Interviewer: The target is an HTH LytTR-type domain-containing protein from a Flavobacteriales bacterium: MMVLRAPLVLRTAHGPQLFDARTLLRFDAEDKYARATTTDGRRIVVLHPLSDLEERLCCGERIGDLLFARTHRSCIVALHHVSGMDKLRNLVFDEHPAAPLSKRAWQELADLLGSLRHRRP

The starting minibinder, our first reference, is: SEMEEVIDLSVNMTKDQFGLSDEVANIVKRFLRFATRKLRKKYKGHKINNVRKEIKKFVEREGAKYPEFSPDIVLQMYPNIINILKFLQ

Folding the sequences together gives this model.
Amino acid sequence: MMVLRAPLVLRTAHGPQLFDARTLLRFDAEDKYARATTTDGRRIVVLHPLSDLEERLCCGERIGDLLFARTHRSCIVALHHVSGMDKLRNLVFDEHPAAPLSKRAWQELADLLGSLRHRRP
Amino acid sequence: SEMEEVIDLSVNMTKDQFGLSDEVANIVKRFLRFATRKLRKKYKGHKINNVRKEIKKFVEREGAKYPEFSPDIVLQMYPNIINILKFLQ
């Protein structure tokens, strides 16, 4: 059985663009919209606020290999790409800058954060 | 139209993913258009995340009617249609 692709079409300055959601690392607020970062480091402005992206992506549970969560007022994170947490509770990726995790999100996302909460150094 | 543009993006992805011929890709396009139109009408006013199971059942049942679709192609039609419906919503 082939690995299923996770198509996600988002509006960009150049019209609708299809992304593979498996390659999306995070979305950060940028003015009234958001900037998507891919796992290979590309950064693309999408014409969606984080609240719209949250409704589209964040269902509160893992779907297949994917788990997106609103970790901060300014950030949605693909938790399946997170390798750990630092001592300030930032979410750590292997080769990318850490993402913020608000105190509220730490509390509300306890089940989704699961083993990451136990991997702190 | 936005619907046709998003369907075309999905068809191109699926064609590349499975190495589809132009003939089979056109059949995928017709299926995606059919399913999108039917499901948009049926679930008007619903949040797509609340009807995912119903959509999956529809896609599996209707996709199985296409001899050109391998089981893996049918499985891929579900996330394709969810994405199209959410974008158009």

Where do they meet?

Designer: Binder helices 1 and 4 cover the target's N-terminal segment and its strands, around L4, R5, P7, V9, P16 and L18, and reach target R56 in a helix. The structures, and every effect on binding, come from computation rather than measurement.

Interviewer: How do the binder mutations E5->S, Q17->L and D72->K alter recognition?

Designer: Predicted recognition worsens. L17 still lies against target R5, and K72 remains peripheral, but S5 and binder F87 both lose target P16. Uncovering that proline may be the cost.

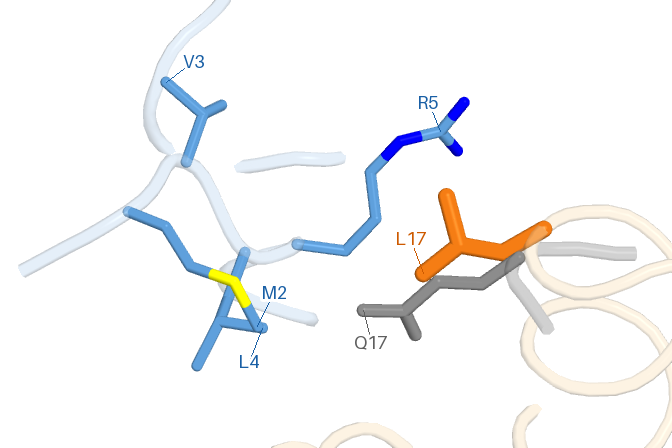
Q17->L near target M2, V3, L4 and R5, with the old side chain gray, the new one orange and target residues blue. Dashes in these pictures mark polar contacts in a single prediction; the text follows the consensus of the predictions, so the two can differ.

Interviewer: Is binding worse or better with E2->W, L9->D and M13->Y?

Designer: Far worse in the prediction, with no reliable pose. The mutations remove a salt bridge to target R11 and put charge where L9 meets target V9, P16 and L18. Either could hurt.

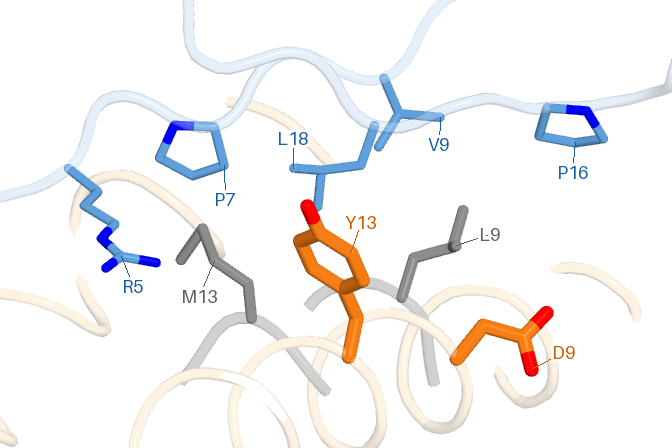
M13->Y and L9->D, laid onto the reference pose, with target R5, P7, V9, P16 and L18.

Interviewer: Are S10->D, Q17->A and K86->S neutral together?

Designer: No, they're predicted to be very detrimental, leaving the placement uncertain. In the reference, Q17 touches target R5 and K86 hydrogen-bonds with target R56; shorter side chains may serve those sites poorly.

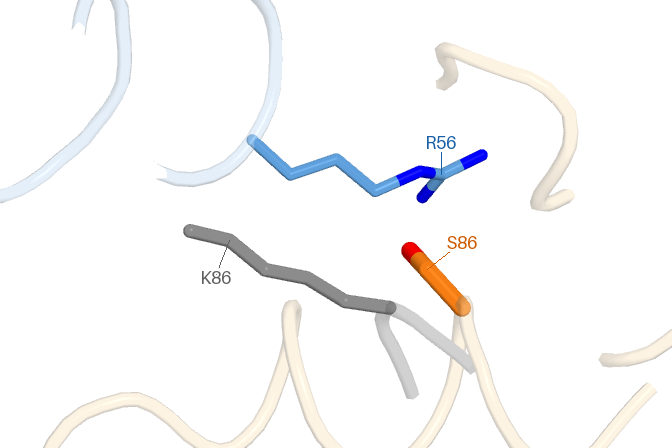
K86->S beside target R56.

Interviewer: What do V6->A, F18->V and F87->L do to recognition?

Designer: Modelled recognition falls sharply, and no convincing complex emerges. V6 and F87 both cover target V9, so shrinking them plausibly weakens the hydrophobic packing.

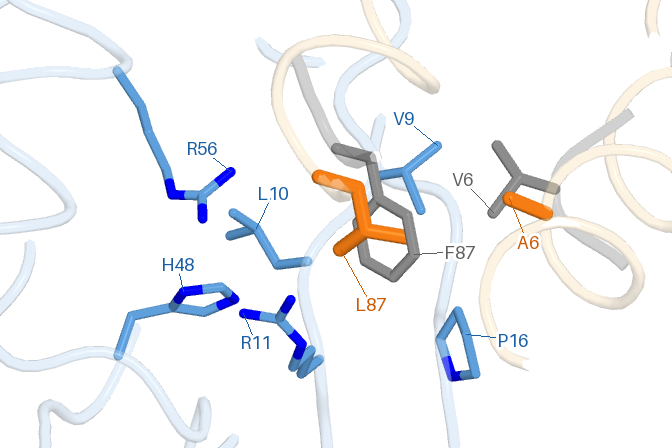
F87->L and V6->A near target V9, L10, R11 and P16.

Interviewer: Worse or better with P79->E alone?

Designer: Far worse by prediction, without a dependable pose. P79 only grazes target R5 and P7, so its contacts don't explain this.

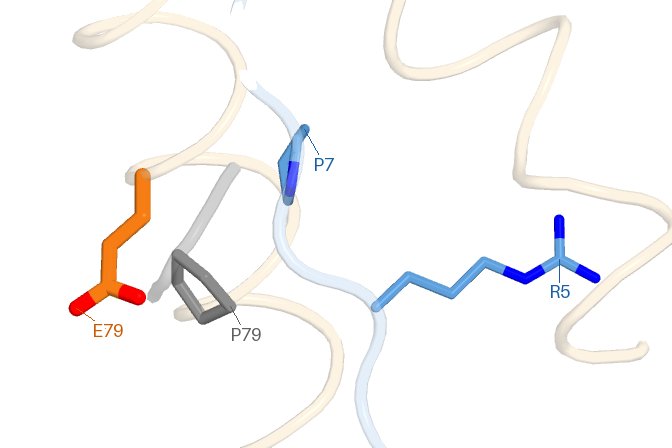
P79->E, laid onto the reference pose, with target R5 and P7.

Interviewer: Is pairing E2->Y with R52->W neutral?

Designer: No, it's expected to do great harm, and the docking is unresolved. Tyrosine cannot reproduce E2's salt bridge to target R11, though the bulky tryptophan replacing R52, near target I63, could also matter.

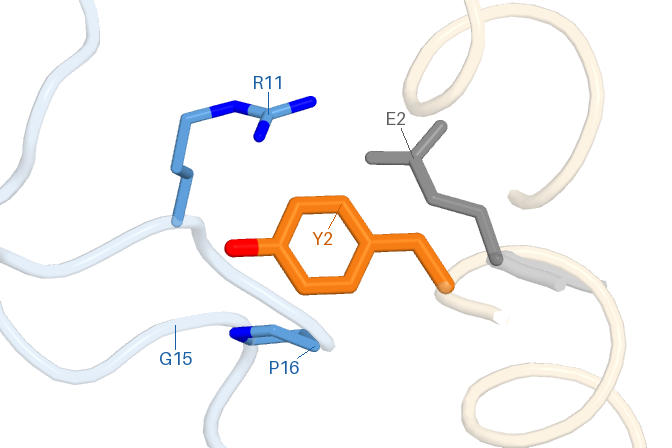
E2->Y near target R11, G15 and P16.

Interviewer: How does L9->A affect recognition?

Designer: Predicted recognition worsens greatly, with no trustworthy pose. Leucine spans target V9, P16 and L18, and alanine presumably cannot fill that space. This single mutation shows how much the position matters.

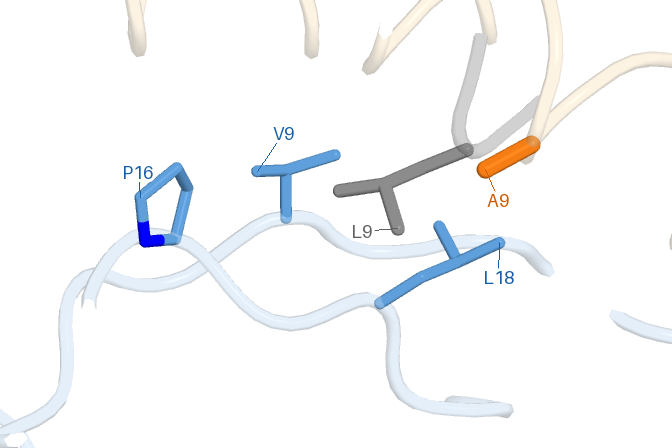
L9->A facing target V9, P16 and L18.

Interviewer: Is binding worse or better with D72->S?

Designer: Neither; it's computed to be about the same. Both side chains merely brush target M2 and L4, so the charge seems dispensable. The reference stays.

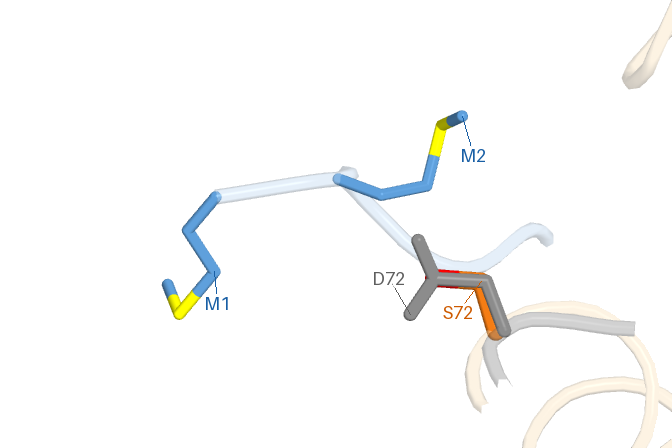
D72->S near target M1 and M2.

Interviewer: Is K86->Q a neutral change?

Designer: No, it's predicted to be beneficial, and becomes the reference. Lysine's hydrogen bonding with target R56 gives way to glutamine packing against it, perhaps more comfortably without a positive charge. Binder R52 also gains target G60, and binder Y78 hydrogen-bonds to target E61.

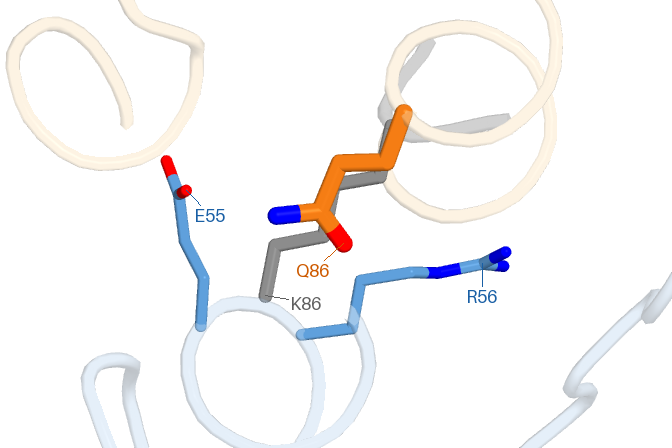
Target E55 and R56 beside K86->Q.

Interviewer: How does recognition respond to E2->F and L9->M?

Designer: It worsens markedly in the model. F2 trades the salt bridge with target R11 for packing on target P16. M9 keeps leucine's partners and adds target V9 and Q17, so broader contact need not mean a better fit.

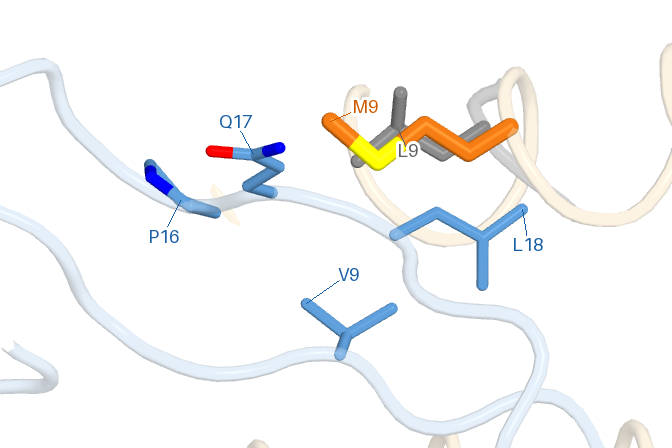
L9->M against target V9, P16, Q17 and L18.

Interviewer: Worse or better with Y78->F and N83->H?

Designer: Neither, as predicted binding is roughly unchanged, so we keep the reference. F78 lets go of target E61. H83 still covers target P7, L8 and V9, but loses hydrogen bonds to the V9 backbone and R56. A new bond from binder N49 to that arginine's backbone may compensate.

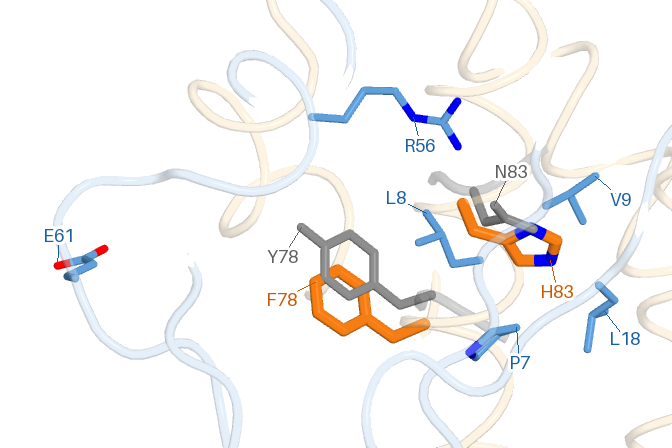
N83->H and Y78->F with target P7, L8, V9, R56 and E61.

Interviewer: Are F18->V and N83->V neutral?

Designer: No, the prediction is strongly detrimental. V18 loses target M1. V83 loses target L8 and cannot make asparagine's side-chain hydrogen bonds, while binder Q76 comes off target R5. The damage seems to spread along the strand.

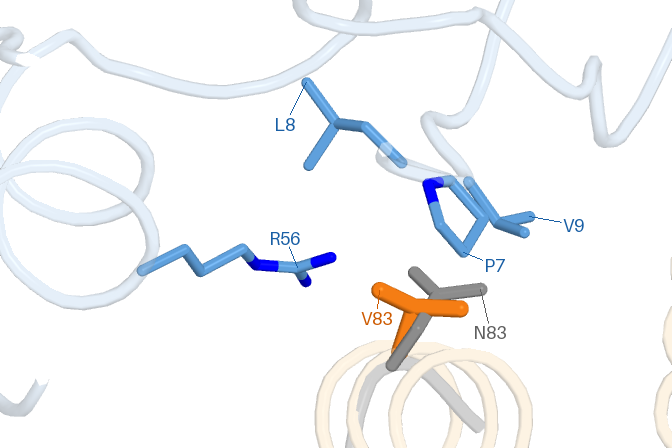
N83->V beside target P7, L8, V9 and R56.

Interviewer: How do Q17->N and N83->Q alter recognition?

Designer: Predicted recognition improves, making this the reference. N17 still bonds to the target's V3 backbone, and Q83 to its V9 backbone and R56. Binder V6 gains target P16, L9 gains target Q17, and K47 pairs with target E55. Resizing the amides may seat the helices better, but neither mutation is tested alone.

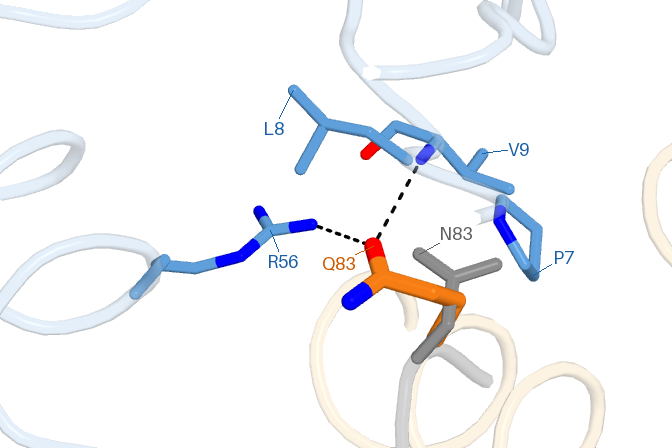
N83->Q with target P7, L8, V9 and R56.

Interviewer: Is binding worse or better with N80->I and Q83->L?

Designer: Much worse in the model, which finds no settled pose. N80 only skims target P7, whereas Q83 hydrogen-bonds to target V9 and R56. With histidine tolerated and valine faring badly, I infer that position 83 prefers polarity, although each variant includes a second mutation.

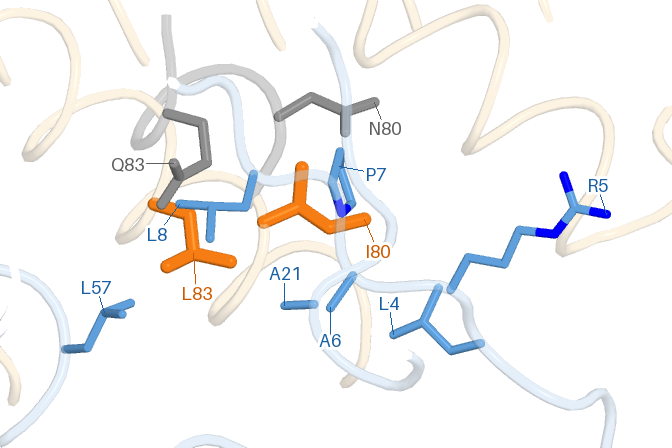
Q83->L and N80->I near target R5, A6, P7 and L8.

Interviewer: Is the combination M13->F, D72->L and P79->E neutral?

Designer: No, it's predicted to be beneficial, and all three carry forward. F13 keeps target R5, P7 and L18 and adds D20. L72 packs against target M2 and V3, and E79 against target L4, P7 and I63, despite the like charge of target E61 nearby. The extra packing probably helps. P79->E alone does badly in the starting design, so its effect appears to depend on context.

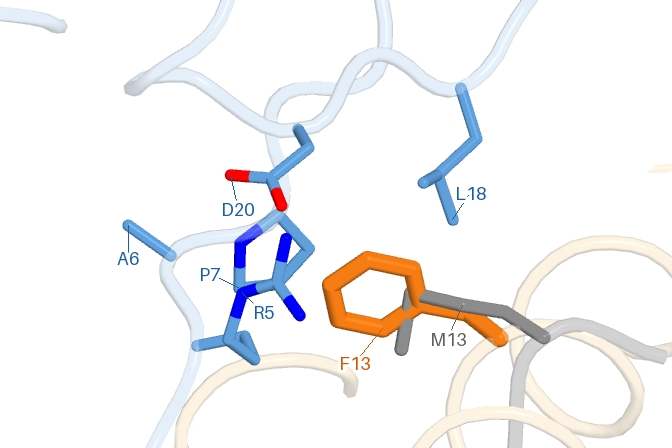
M13->F among target R5, A6, P7, L18 and D20.

Interviewer: What happens to recognition with F13->K and Q76->E?

Designer: Computed recognition drops steeply. K13 loses target R5 and D20, and E76 loses glutamine's hydrogen bond to the target's R5 backbone. Binder N17 and L72 shed contacts too, suggesting a loosened hold on the target's N-terminus.

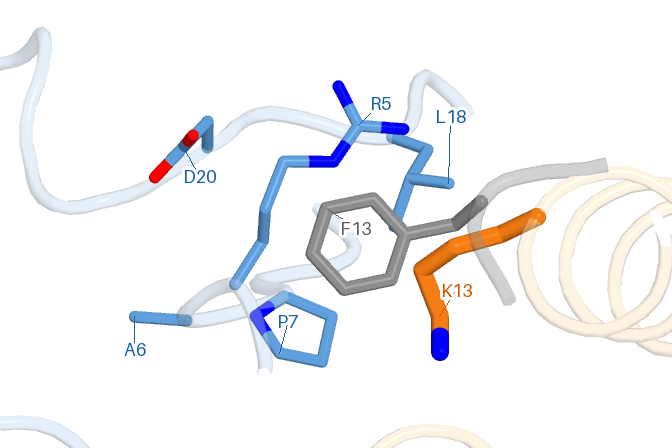
F13->K near target R5, A6, P7, L18 and D20.

Interviewer: Worse or better with E2->D and Q76->D?

Designer: Far worse, by prediction. D2 preserves the salt bridge to target R11, but D76 loses target L4 and the R5 backbone bond, and N17 loses its bond to target V3. That points toward position 76, where an acid lacks glutamine's hydrogen-bond donor.

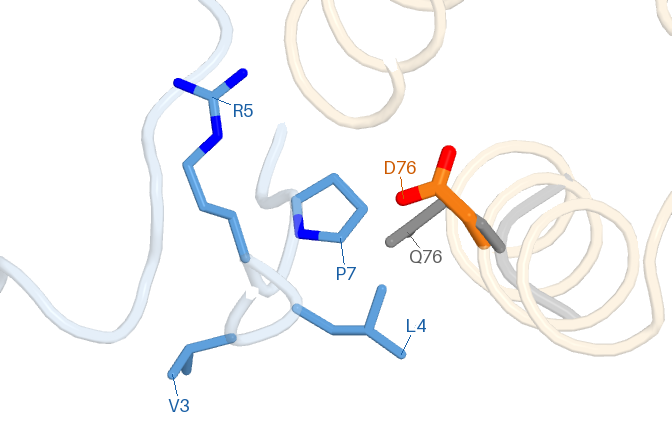
Q76->D beside target V3, L4, R5 and P7.

Interviewer: Are E2->P, K47->Y and Q86->N neutral?

Designer: No, they're modelled as highly detrimental, with no clear binding pose. Proline removes the charge facing target R11, and asparagine may be too short for glutamine's hydrogen bond to target R56. K47 has little contact to lose.

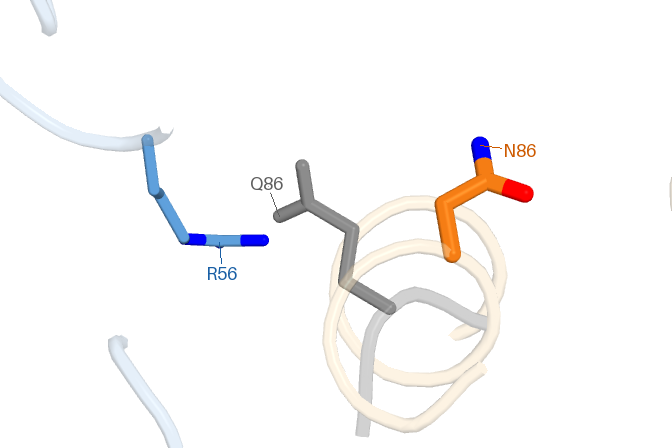
Q86->N beside target R56.

Interviewer: How does E79->Y alter recognition?

Designer: Predicted recognition is essentially unchanged, and E79 stays. Tyrosine covers the same target L4, P7 and I63 without the like charge near target E61, while binder L72 loses target V3. Packing may matter more than charge here.

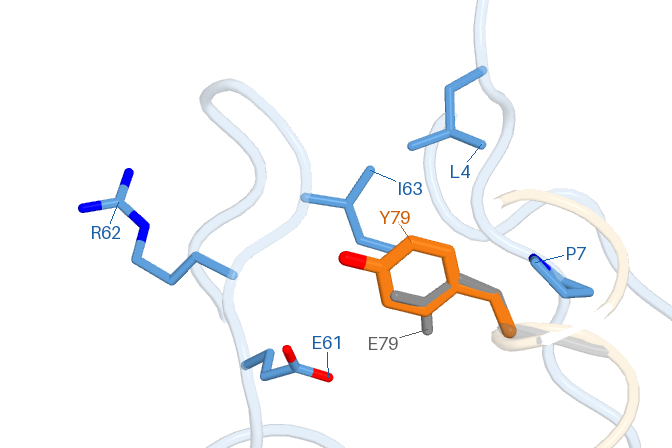
E79->Y among target L4, P7, E61 and I63.

Interviewer: Which design comes out best overall?

Designer: The one carrying M13->F, Q17->N, D72->L, P79->E, N83->Q and K86->Q, predicted to bind far better than the start, with a confident interface: SEMEEVIDLSVNFTKDNFGLSDEVANIVKRFLRFATRKLRKKYKGHKINNVRKEIKKFVEREGAKYPEFSPLIVLQMYENIIQILQFLQ

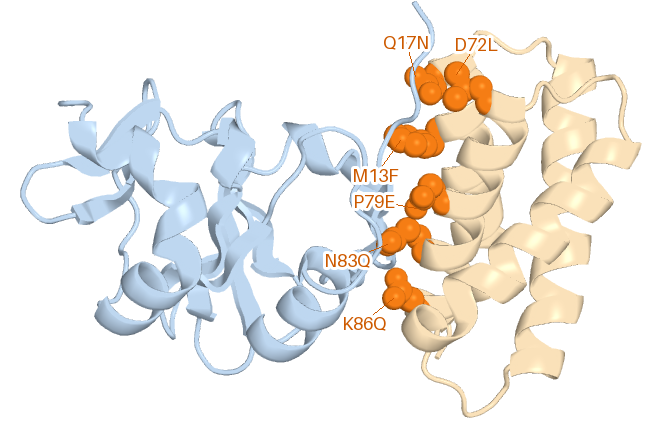
The whole final complex, target pale blue and binder pale orange, with side chains that differ from the start as orange spheres.

Interviewer: What does this target want from a binder?

Designer: The predictions favor hydrophobic cover for the target's strands: leucine at binder position 9 over target P16 and L18, phenylalanine at 13 over P7 and L18, and V6 and F87 over V9. Binder L72 and a sizeable residue at 79 extend the packing along the target's N-terminal segment.

They also favor binder amides: N17, Q76 and Q83 bonding to the backbone of target V3, R5 and V9, respectively, and Q86 against target R56. An acid at binder position 2 pairs with target R11.

They argue against shrinking L9, putting charge at 9 or 13, acids at 76, aliphatic residues at 83, and losing the acid at 2. Apart from shrinking L9, these warnings rest on combined mutations, so the blame is less certain.